An isoleucine on a helix of the SctF chaperone SctG, from Verrucomicrobiota, sits at the centre of this site, where both contacting helices of a 94-residue minibinder meet it.

Target: MHSLFNAKSNAVDADVFKEVPSDLIRLLSQIGFIALSRGLTPRAEDIFNAVTTVRPNSEEAFCAKAFFLIYSAQWKKAKDFLLPYIKEHPESDLPKAMLCVLFKLTKLHDEATDLANTIIKRNLSVDAVNIAKGILADIKSAP

Starting binder: MSKKDKKESKKEQKKDKKLLRKLIKKLLKEMKKLDKKVEKKIKDKKEKRAFYKVVRVMLSSLAAIFKQIMGDEDKKLYKKLLKQIDKIDKEYLN

Predicted structure:
């Protein structure tokens, strides 16, 4: 995961992006998380880059940055990025789903399972639930 | 895998297909508006090219996700998505 997301190449006038409907951004984010839940990580990266470009200050963009840290194997940076946000926004399950991805990729399967089950039980974010279900399916299929 | 798990998986796949169709149809409609806004607001060729590189990558990945999820379902919509990518390549990225 290198130069595909480049802050300098994203120096475009953000005012034109205000014309993009918010529900289109939400749909894009939903597809990105579906792709992630199915292991289509490079496809998810491309979608989240677009979301970050169009809505840089959104929770979706925050989670996209967490995604980039996780899939570039910056585990400590990803954890340090996610944990303060989750603490400050305990009602948001999308960042918890990203932490769940981190747990799974770092082989902390018990932690990933516990968090995924919590996200599914709370059922507050369709996107977070879809990710959590994907994580559980991956863990169950592992030898 | 239980019969309940298989039925739930098929239901989830149907939801994903519905969302993807909705996104692609809405995106194609919004691209026409966005092209006009970009032509009006972004005069610098380097800036415009940078904008469409992001869009082109996003559309290419949506096409790949569409093919993975839809398979051979809705070939007409898939072809419309590919035509939009080709239009961007010819008009903004060549």
């Amino acid at each position: 995961m290198h130069s595909l997301f480049n802050a300098k190449s994203n120096a475009v006038d953000a005012d034109v992006f205000k014309e993009v409907p918010s529900d289109l951004i939400r749909l894009l984010s939903q597809i990105g998380f579906i792709a992630l839940s199915r292991g289509l990580t490079p496809r998810a990266e491309d979608i989240f880059n677009a979301v970050t470009t169009v809505r840089p200050n959104s929770e979706e963009a925050f989670c996209a940055k967490a995604f980039f840290l996780i899939y570039s194997a910056q585990w400590k940076k990803a954890k340090d990025f996610l944990l303060p946000y989750i603490k400050e926004h305990p009602e948001s399950d999308l960042p918890k789903a990203m932490l769940c991805v981190l747990f799974k990729l770092t082989k902390l399967h018990d932690e990933a399972t516990d968090l995924a089950n919590t996200i599914i039980k709370r059922n507050l974010s369709v996107d977070a639930v879809n990710i959590a279900k994907g994580i559980l399916a991956d863990i169950k299929s592992a030898p | 895998m239980s019969k309940k798990d298989k039925k739930e998986s098929k239901k989830e796949q149907k939801k994903d297909k519905k969302l993807l169709r909705k996104l692609i149809k809405k995106l194609l409609k919004e691209m026409k508006k966005l092209d006009k806004k970009v032509e009006k607001k972004i005069k610098d060729k380097k800036e415009k090219r940078a904008f469409y590189k992001v869009v082109r990558v996003m559309l290419s990945s949506l096409a790949a996700i569409f093919k993975q999820i839809m398979g051979d379902e809705d070939k007409k919509l898939y072809k419309k998505l590919l035509k939009q990518i080709d239009k961007i390549d010819k008009e903004y990225l060549n």

Every structure and outcome here comes from computation, with nothing measured at the bench.

That isoleucine is the target's Ile31, part of a hydrophobic patch with Leu24, Leu28, Ile34 and Ile47, bordered by the charged Asp23, Arg38, Arg43 and Asp46. The binder's first helix lays a row of leucines along the patch, while its second brings in Met58, Leu62 and Ile65. Each candidate modifies the working design, meaning the best so far, which is initially the starting binder. All changes are to the binder.

Candidate 1 makes E12F in the first helix and A50S in the second, where neither original residue holds a steady target contact. The pair is predicted to be binding-neutral. Phe12 still finds no partner and Ser50 only grazes the target's Ala11 and Val12, probably too little to matter. Ties like this are not carried forward.

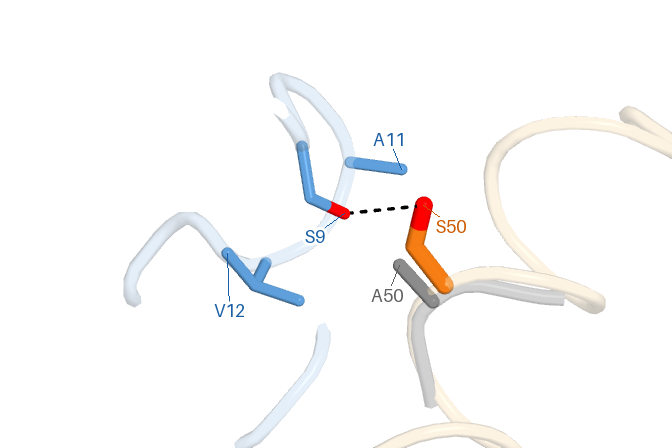
A50S near the target's Ser9, Ala11 and Val12, with the old side chain gray, the new one orange and target residues blue. Here and below, any dashes link polar atoms that lie close in one sampled model; the discussion ignores those that don't recur across predictions.

Candidate 2 combines K26F, A50L and V57H. Lys26 rests on the target's Leu27, while Ala50 and Val57 have no regular partner. With these changes, the modelled complex seems just as tightly bound. Phe26 spreads across the target's Pro21, Asp23, Leu24 and Leu27, Leu50 meets its Val12, and His57 brushes its Asp46. The contacts don't explain why this extra coverage earns nothing.

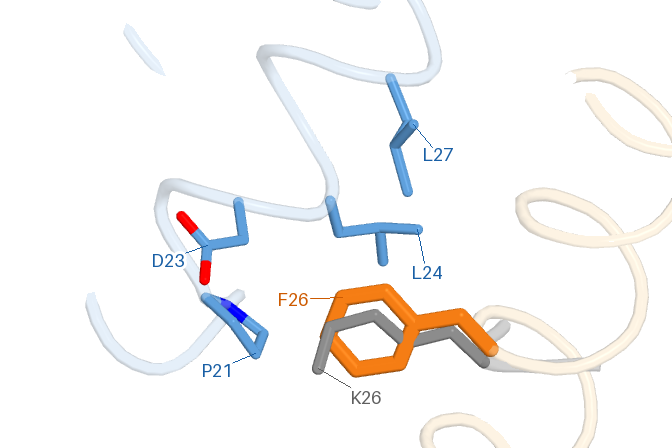
K26F beside the target's Pro21, Asp23, Leu24 and Leu27.

Candidate 3 puts F51E and I65Y into the second helix. Phe51 lies against the target's Phe17, and Ile65 nestles among its Ile31, Ala35, Arg43 and Ile47. The predicted change in binding is a large decrease. The binder can no longer be placed reliably, so there are no new contacts to read. A charge against an aromatic ring could be responsible, as could a bulky tyrosine in an isoleucine's space.

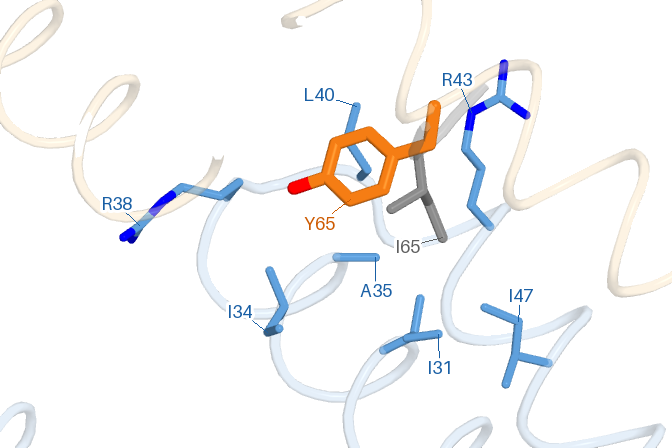
I65Y with the target's Ile31, Ala35, Arg43, Ile47 and their neighbours.

Candidate 4 tries D16M and L19Y in the first helix, where Asp16 forms a salt bridge with the target's Arg38 and Leu19 leans on its Ile34. The pair is computed to be neutral for binding. Met16 gives up the bridge to touch the target's Ile34 and Asn130, and Tyr19 adds hydrogen bonds to its Gln30 and Asp127. The binder's Met58 and Leu62 each lose some packing, so gains and losses may cancel.

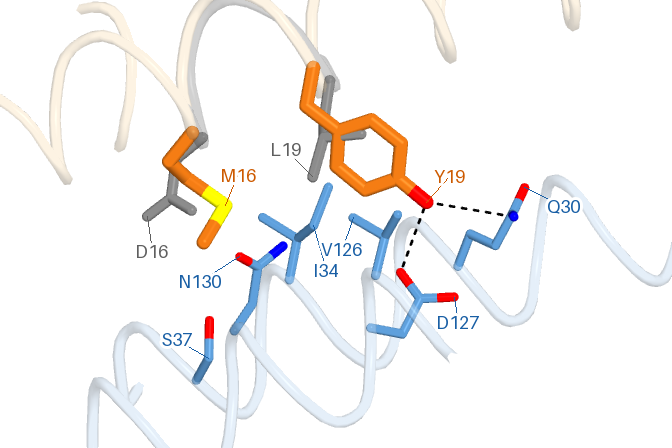
L19Y and D16M near the target's Gln30, Ile34, Asp127 and Asn130.

Candidate 5 joins L19Y to M58V and S61E. Leu19 touches the target's Ile34, Met58 spans its Leu28 and Ala50, and Ser61 hydrogen-bonds to its Asp46. The complex seems no tighter or looser in the prediction. Tyr19 makes the same hydrogen bonds as before, and the shorter Val58 retains only the target's Leu28. Glu61 pairs with the target's Arg43 but also sits near its Asp46, where repulsion plausibly offsets the attraction.

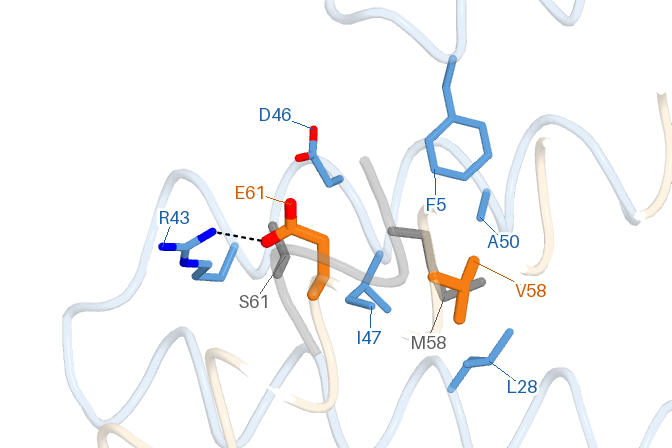
S61E and M58V facing the target's Leu28, Arg43, Asp46 and Ala50.

Candidate 6 makes E12D and L23I in the first helix. Glu12 has no lasting contact, and Leu23 sits on the target's Ile31. No change in binding is predicted. Asp12 just skims the target's Arg38, while Ile23 touches its Leu27 as well as Ile31. A hydrophobic side chain of the same size apparently does the same job.

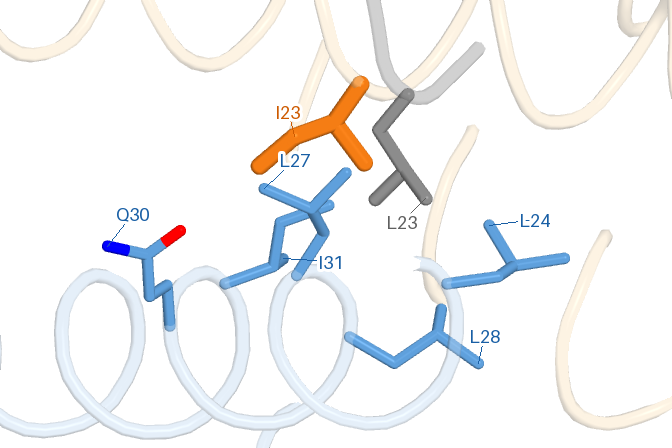
L23I among the target's Leu24, Leu27, Leu28, Gln30 and Ile31.

Candidate 7 carries K37A and F51Y. Lys37, late in the first helix, lies against the target's Glu19, and Phe51 against its Phe17. These changes are expected to be binding-neutral. Ala37 hardly reaches that glutamate, suggesting the lysine's contact is worth little, and Tyr51 preserves the contact between aromatic rings.

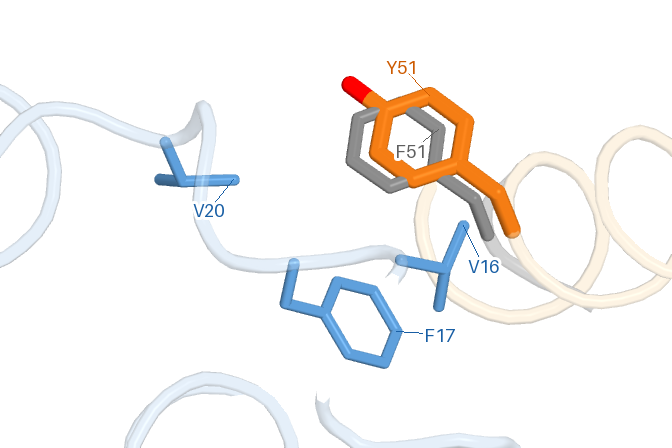
F51Y beside the target's Val16, Phe17 and Val20.

Candidate 8 brings K22D, V54A and V57F. Of the original residues, only Val54 has a steady partner, the target's Ala50. With this set, the modelled complex seems as tightly bound as before. Asp22 stays out of the interface, Ala54 meets the target's Phe5, and Phe57 lies along its Met1 to Leu4. Chain ends are often mobile, which may make them poor anchors.

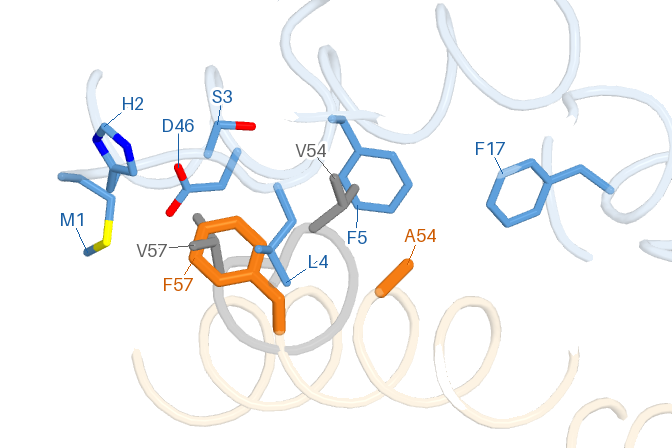
V54A and V57F with the target's Met1 to Phe5, Phe17 and Asp46.

Candidate 9 combines K37E, L62F and I69K. Lys37 touches the target's Glu19, Leu62 fits among its Leu28, Ile31 and Ile47, and Ile69 grazes its Ile34. Predicted binding falls steeply, and no dependable arrangement of the complex emerges. Phe62 may overfill its space, Glu37 may repel the target's Glu19, and Lys69 brings charge toward a hydrophobic surface, but these effects can't be separated.

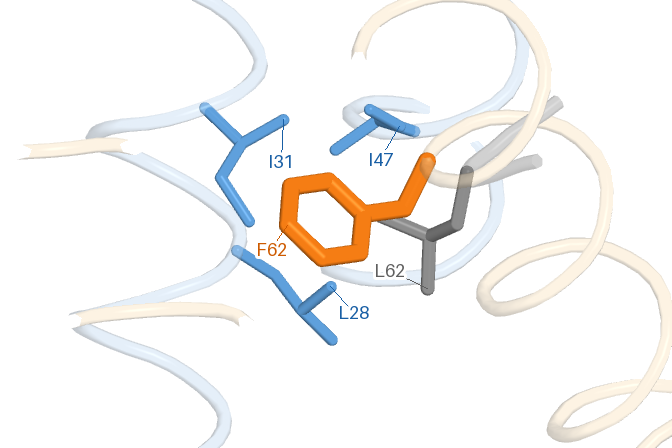
L62F with the target's Leu28, Ile31 and Ile47.

Candidate 10 makes A50I and S61A in the second helix. Ala50 has no settled contact, and Ser61 has its hydrogen bond to the target's Asp46. The pair is a predicted gain for binding. Ile50 lightly touches the target's Asp13, Val16 and Phe17, while Ala61 trades the hydrogen bond for contact with its Ile47. Ile65 also picks up the target's Leu40, though Met58 leaves its Ala50. A closer nonpolar fit is a reasonable guess, with neither change isolated. Both enter the working design.

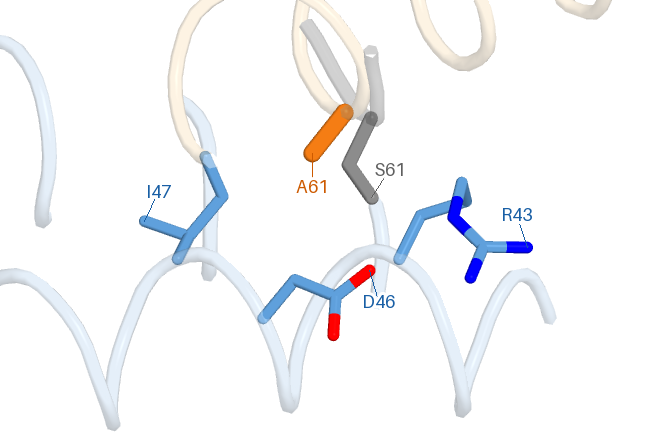
S61A opposite the target's Arg43, Asp46 and Ile47.

Candidate 11 adds L23M, M31Q and I65E to that new background. Leu23 contacts the target's Gln30 and Ile31, the binder's Met31 has no steady partner, and Ile65 is surrounded by the target's Ile31, Ala35, Leu40, Arg43 and Ile47. The computed complex seems far more loosely bound, with no trustworthy placement of the binder. Moving a carboxylate out of water into a largely nonpolar pocket may be more than this version can absorb, though the other changes could contribute.

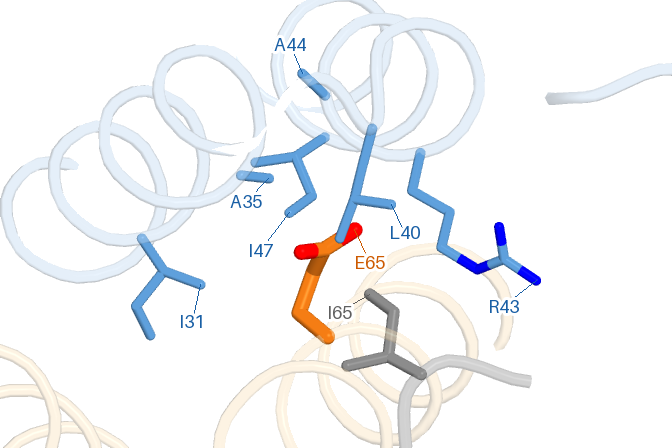
I65E amid the target's Ile31, Ala35, Leu40, Arg43 and Ile47.

Candidate 12 pairs S60V with I65E. Ser60 makes no regular contact, and Ile65 fills the pocket just described. The predicted effect on binding is a large decrease, again without a reliable structure. Suspicion falls on Glu65 as the change shared with the previous candidate, although neither tests it alone.

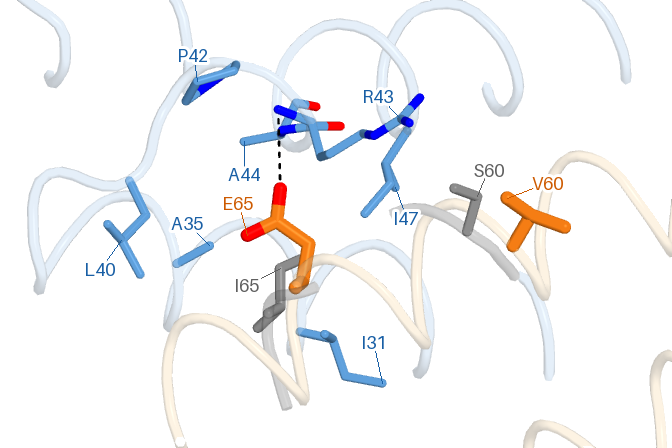
I65E and S60V near the target's Ile31, Leu40, Pro42, Arg43 and Ile47.

Candidate 13 introduces D16W, L20Y and V54F. Asp16 bridges to the target's Arg38, Leu20 touches its Ile31, and the binder's Val54 now rests on the target's Phe17. The set is a predicted loss for binding. Trp16 covers the target's Ile34, Ser37 and Arg38, Tyr20 its Ile31 and Ile34, and Phe54 its Phe17, Ala50, Thr53 and Val54. However, the salt bridge is gone, Ala61 loses the target's Ile47, and Ile65 loses its Ile31. The large rings may prop the central surfaces apart, and the working design stands.

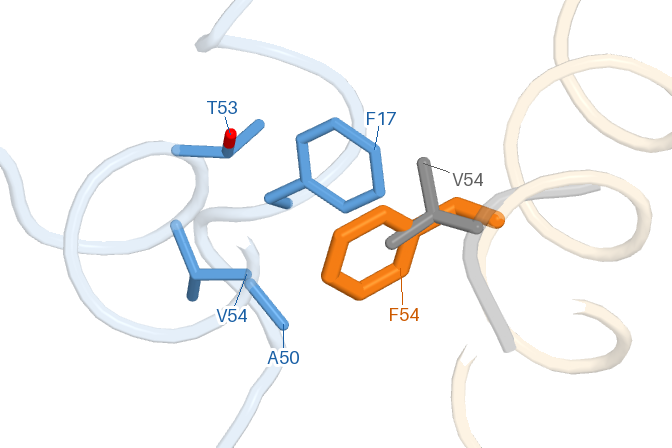
V54F with the target's Phe17, Ala50, Thr53 and Val54.

Candidate 14 makes D16Q, L27F and E30R along the first helix. Asp16 pairs with the target's Arg38, the binder's Leu27 sits on the target's Leu24 and Leu28, and Glu30 skims its Pro21 and Leu24. With these changes, the modelled complex seems more tightly bound.

Gln16 hydrogen-bonds to the target's Ser37 and Arg38, Phe27 sets a broader side chain on the same leucines, and Arg30 forms a salt bridge with the target's Asp23 while lying against its Leu24. The binder's Met31, Leu34 and Met58 gain packing too. Better charge matching beside a fuller hydrophobic contact probably helps, but the credit belongs to the group, and all three join the working design.

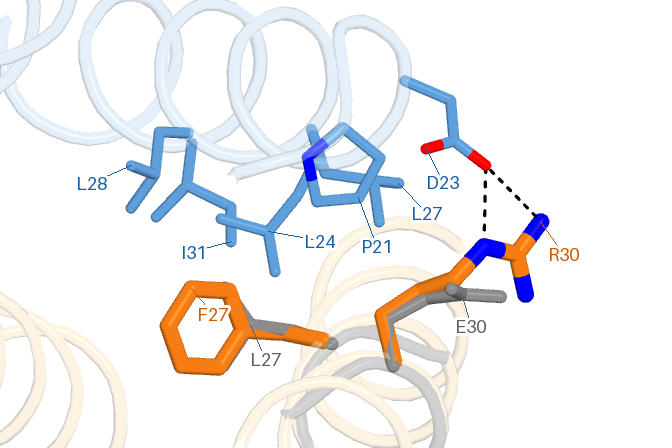
L27F and E30R beside the target's Pro21, Asp23, Leu24 and Leu28.

Candidate 15 applies M58V and I65E to this version. Met58 touches the target's Leu28 and Ala50, and Ile65 its Ile31, Ala35, Arg43 and Ile47. Predicted binding shows essentially no change. Val58 keeps the target's Leu28, while Glu65 lies among its Ile31, Ala35, Leu40 and Arg43 and hydrogen-bonds to that alanine's backbone. Perhaps the revised first helix holds the binder in place well enough to accommodate glutamate, but Val58 could also matter, and the contacts don't settle it. Neither change is kept.

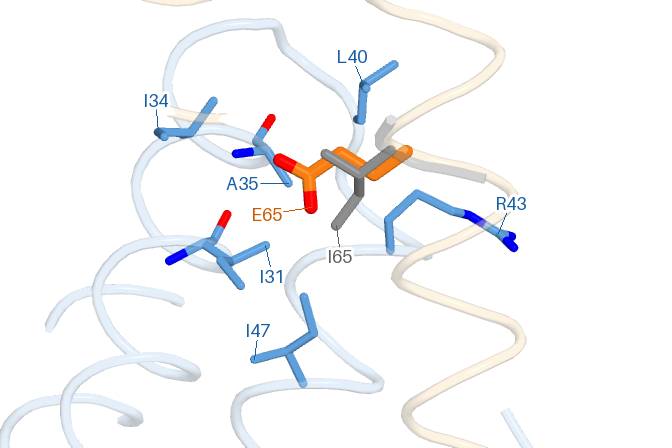
I65E with the target's Ile31, Ile34, Ala35, Leu40, Arg43 and Ile47.

Candidate 16 couples L62V with I65E. Leu62 rests on the target's Leu28 and Ile31, and Ile65 occupies its usual pocket. This pair is a computed loss for binding. Glu65 again bonds to the backbone of the target's Ala35, but Val62 scarcely reaches its Leu28, Ile31 and Ile47. Since glutamate is tolerated in the previous candidate, a gap left by the shorter valine is the likelier cause, possibly compounded by losing Ile65.

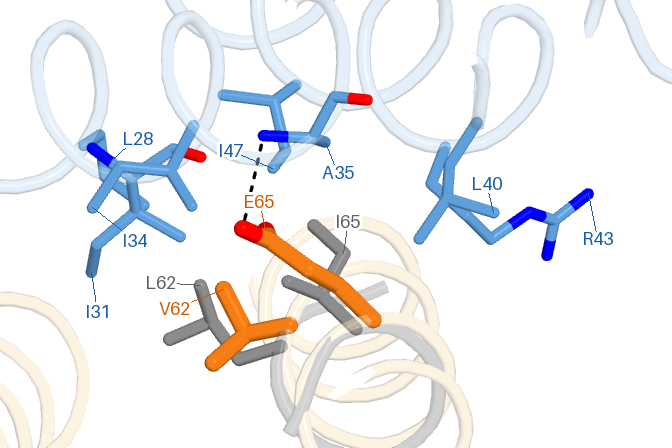
I65E and L62V with the target's Leu28, Ile31, Ala35, Arg43 and Ile47.

The best design overall is candidate 14, which carries D16Q, L27F, E30R, A50I and S61A. Its interface is confidently modelled, and it is predicted to bind better than the start.

Final binder: MSKKDKKESKKEQKKQKKLLRKLIKKFLKRMKKLDKKVEKKIKDKKEKRIFYKVVRVMLSALAAIFKQIMGDEDKKLYKKLLKQIDKIDKEYLN

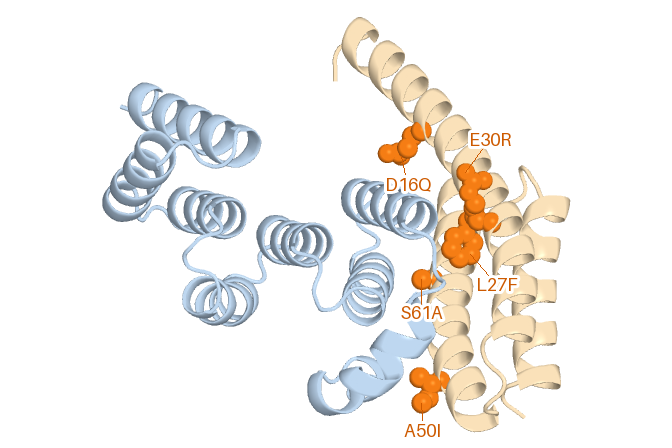
The whole final complex, with the target pale blue, the binder pale orange and side chains that differ from the start as orange spheres.

For this target, the predictions favor a well-fitted hydrophobic centre. The binder's Leu20, Leu23, Leu62 and Ile65 gather around the target's Ile31, Phe27 and Met58 cover its Leu28, and an aromatic ring at binder position 51 meets its Phe17. Leucine at 62 and isoleucine at 65 are the safest choices, whereas isoleucine at 23, tyrosine at 51 and valine at 58 are tolerated.

Around that centre, they favor the binder's Ile50 together with a small, nonpolar Ala61. They also favor Phe27 in company with a hydrogen-bonding Gln16, facing the target's Ser37 and Arg38, and a positive Arg30, facing its Asp23.

The combinations to avoid are those that resize the binder's Leu62, pair a charge at 51 with a large ring at 65, or crowd rings into 16, 20 and 54 together. Glutamate at 65 is risky and at best breaks even. Extra contacts on the fringe, such as the target's N-terminus, bring no predicted benefit by themselves, so preserve the central fit before reaching outward.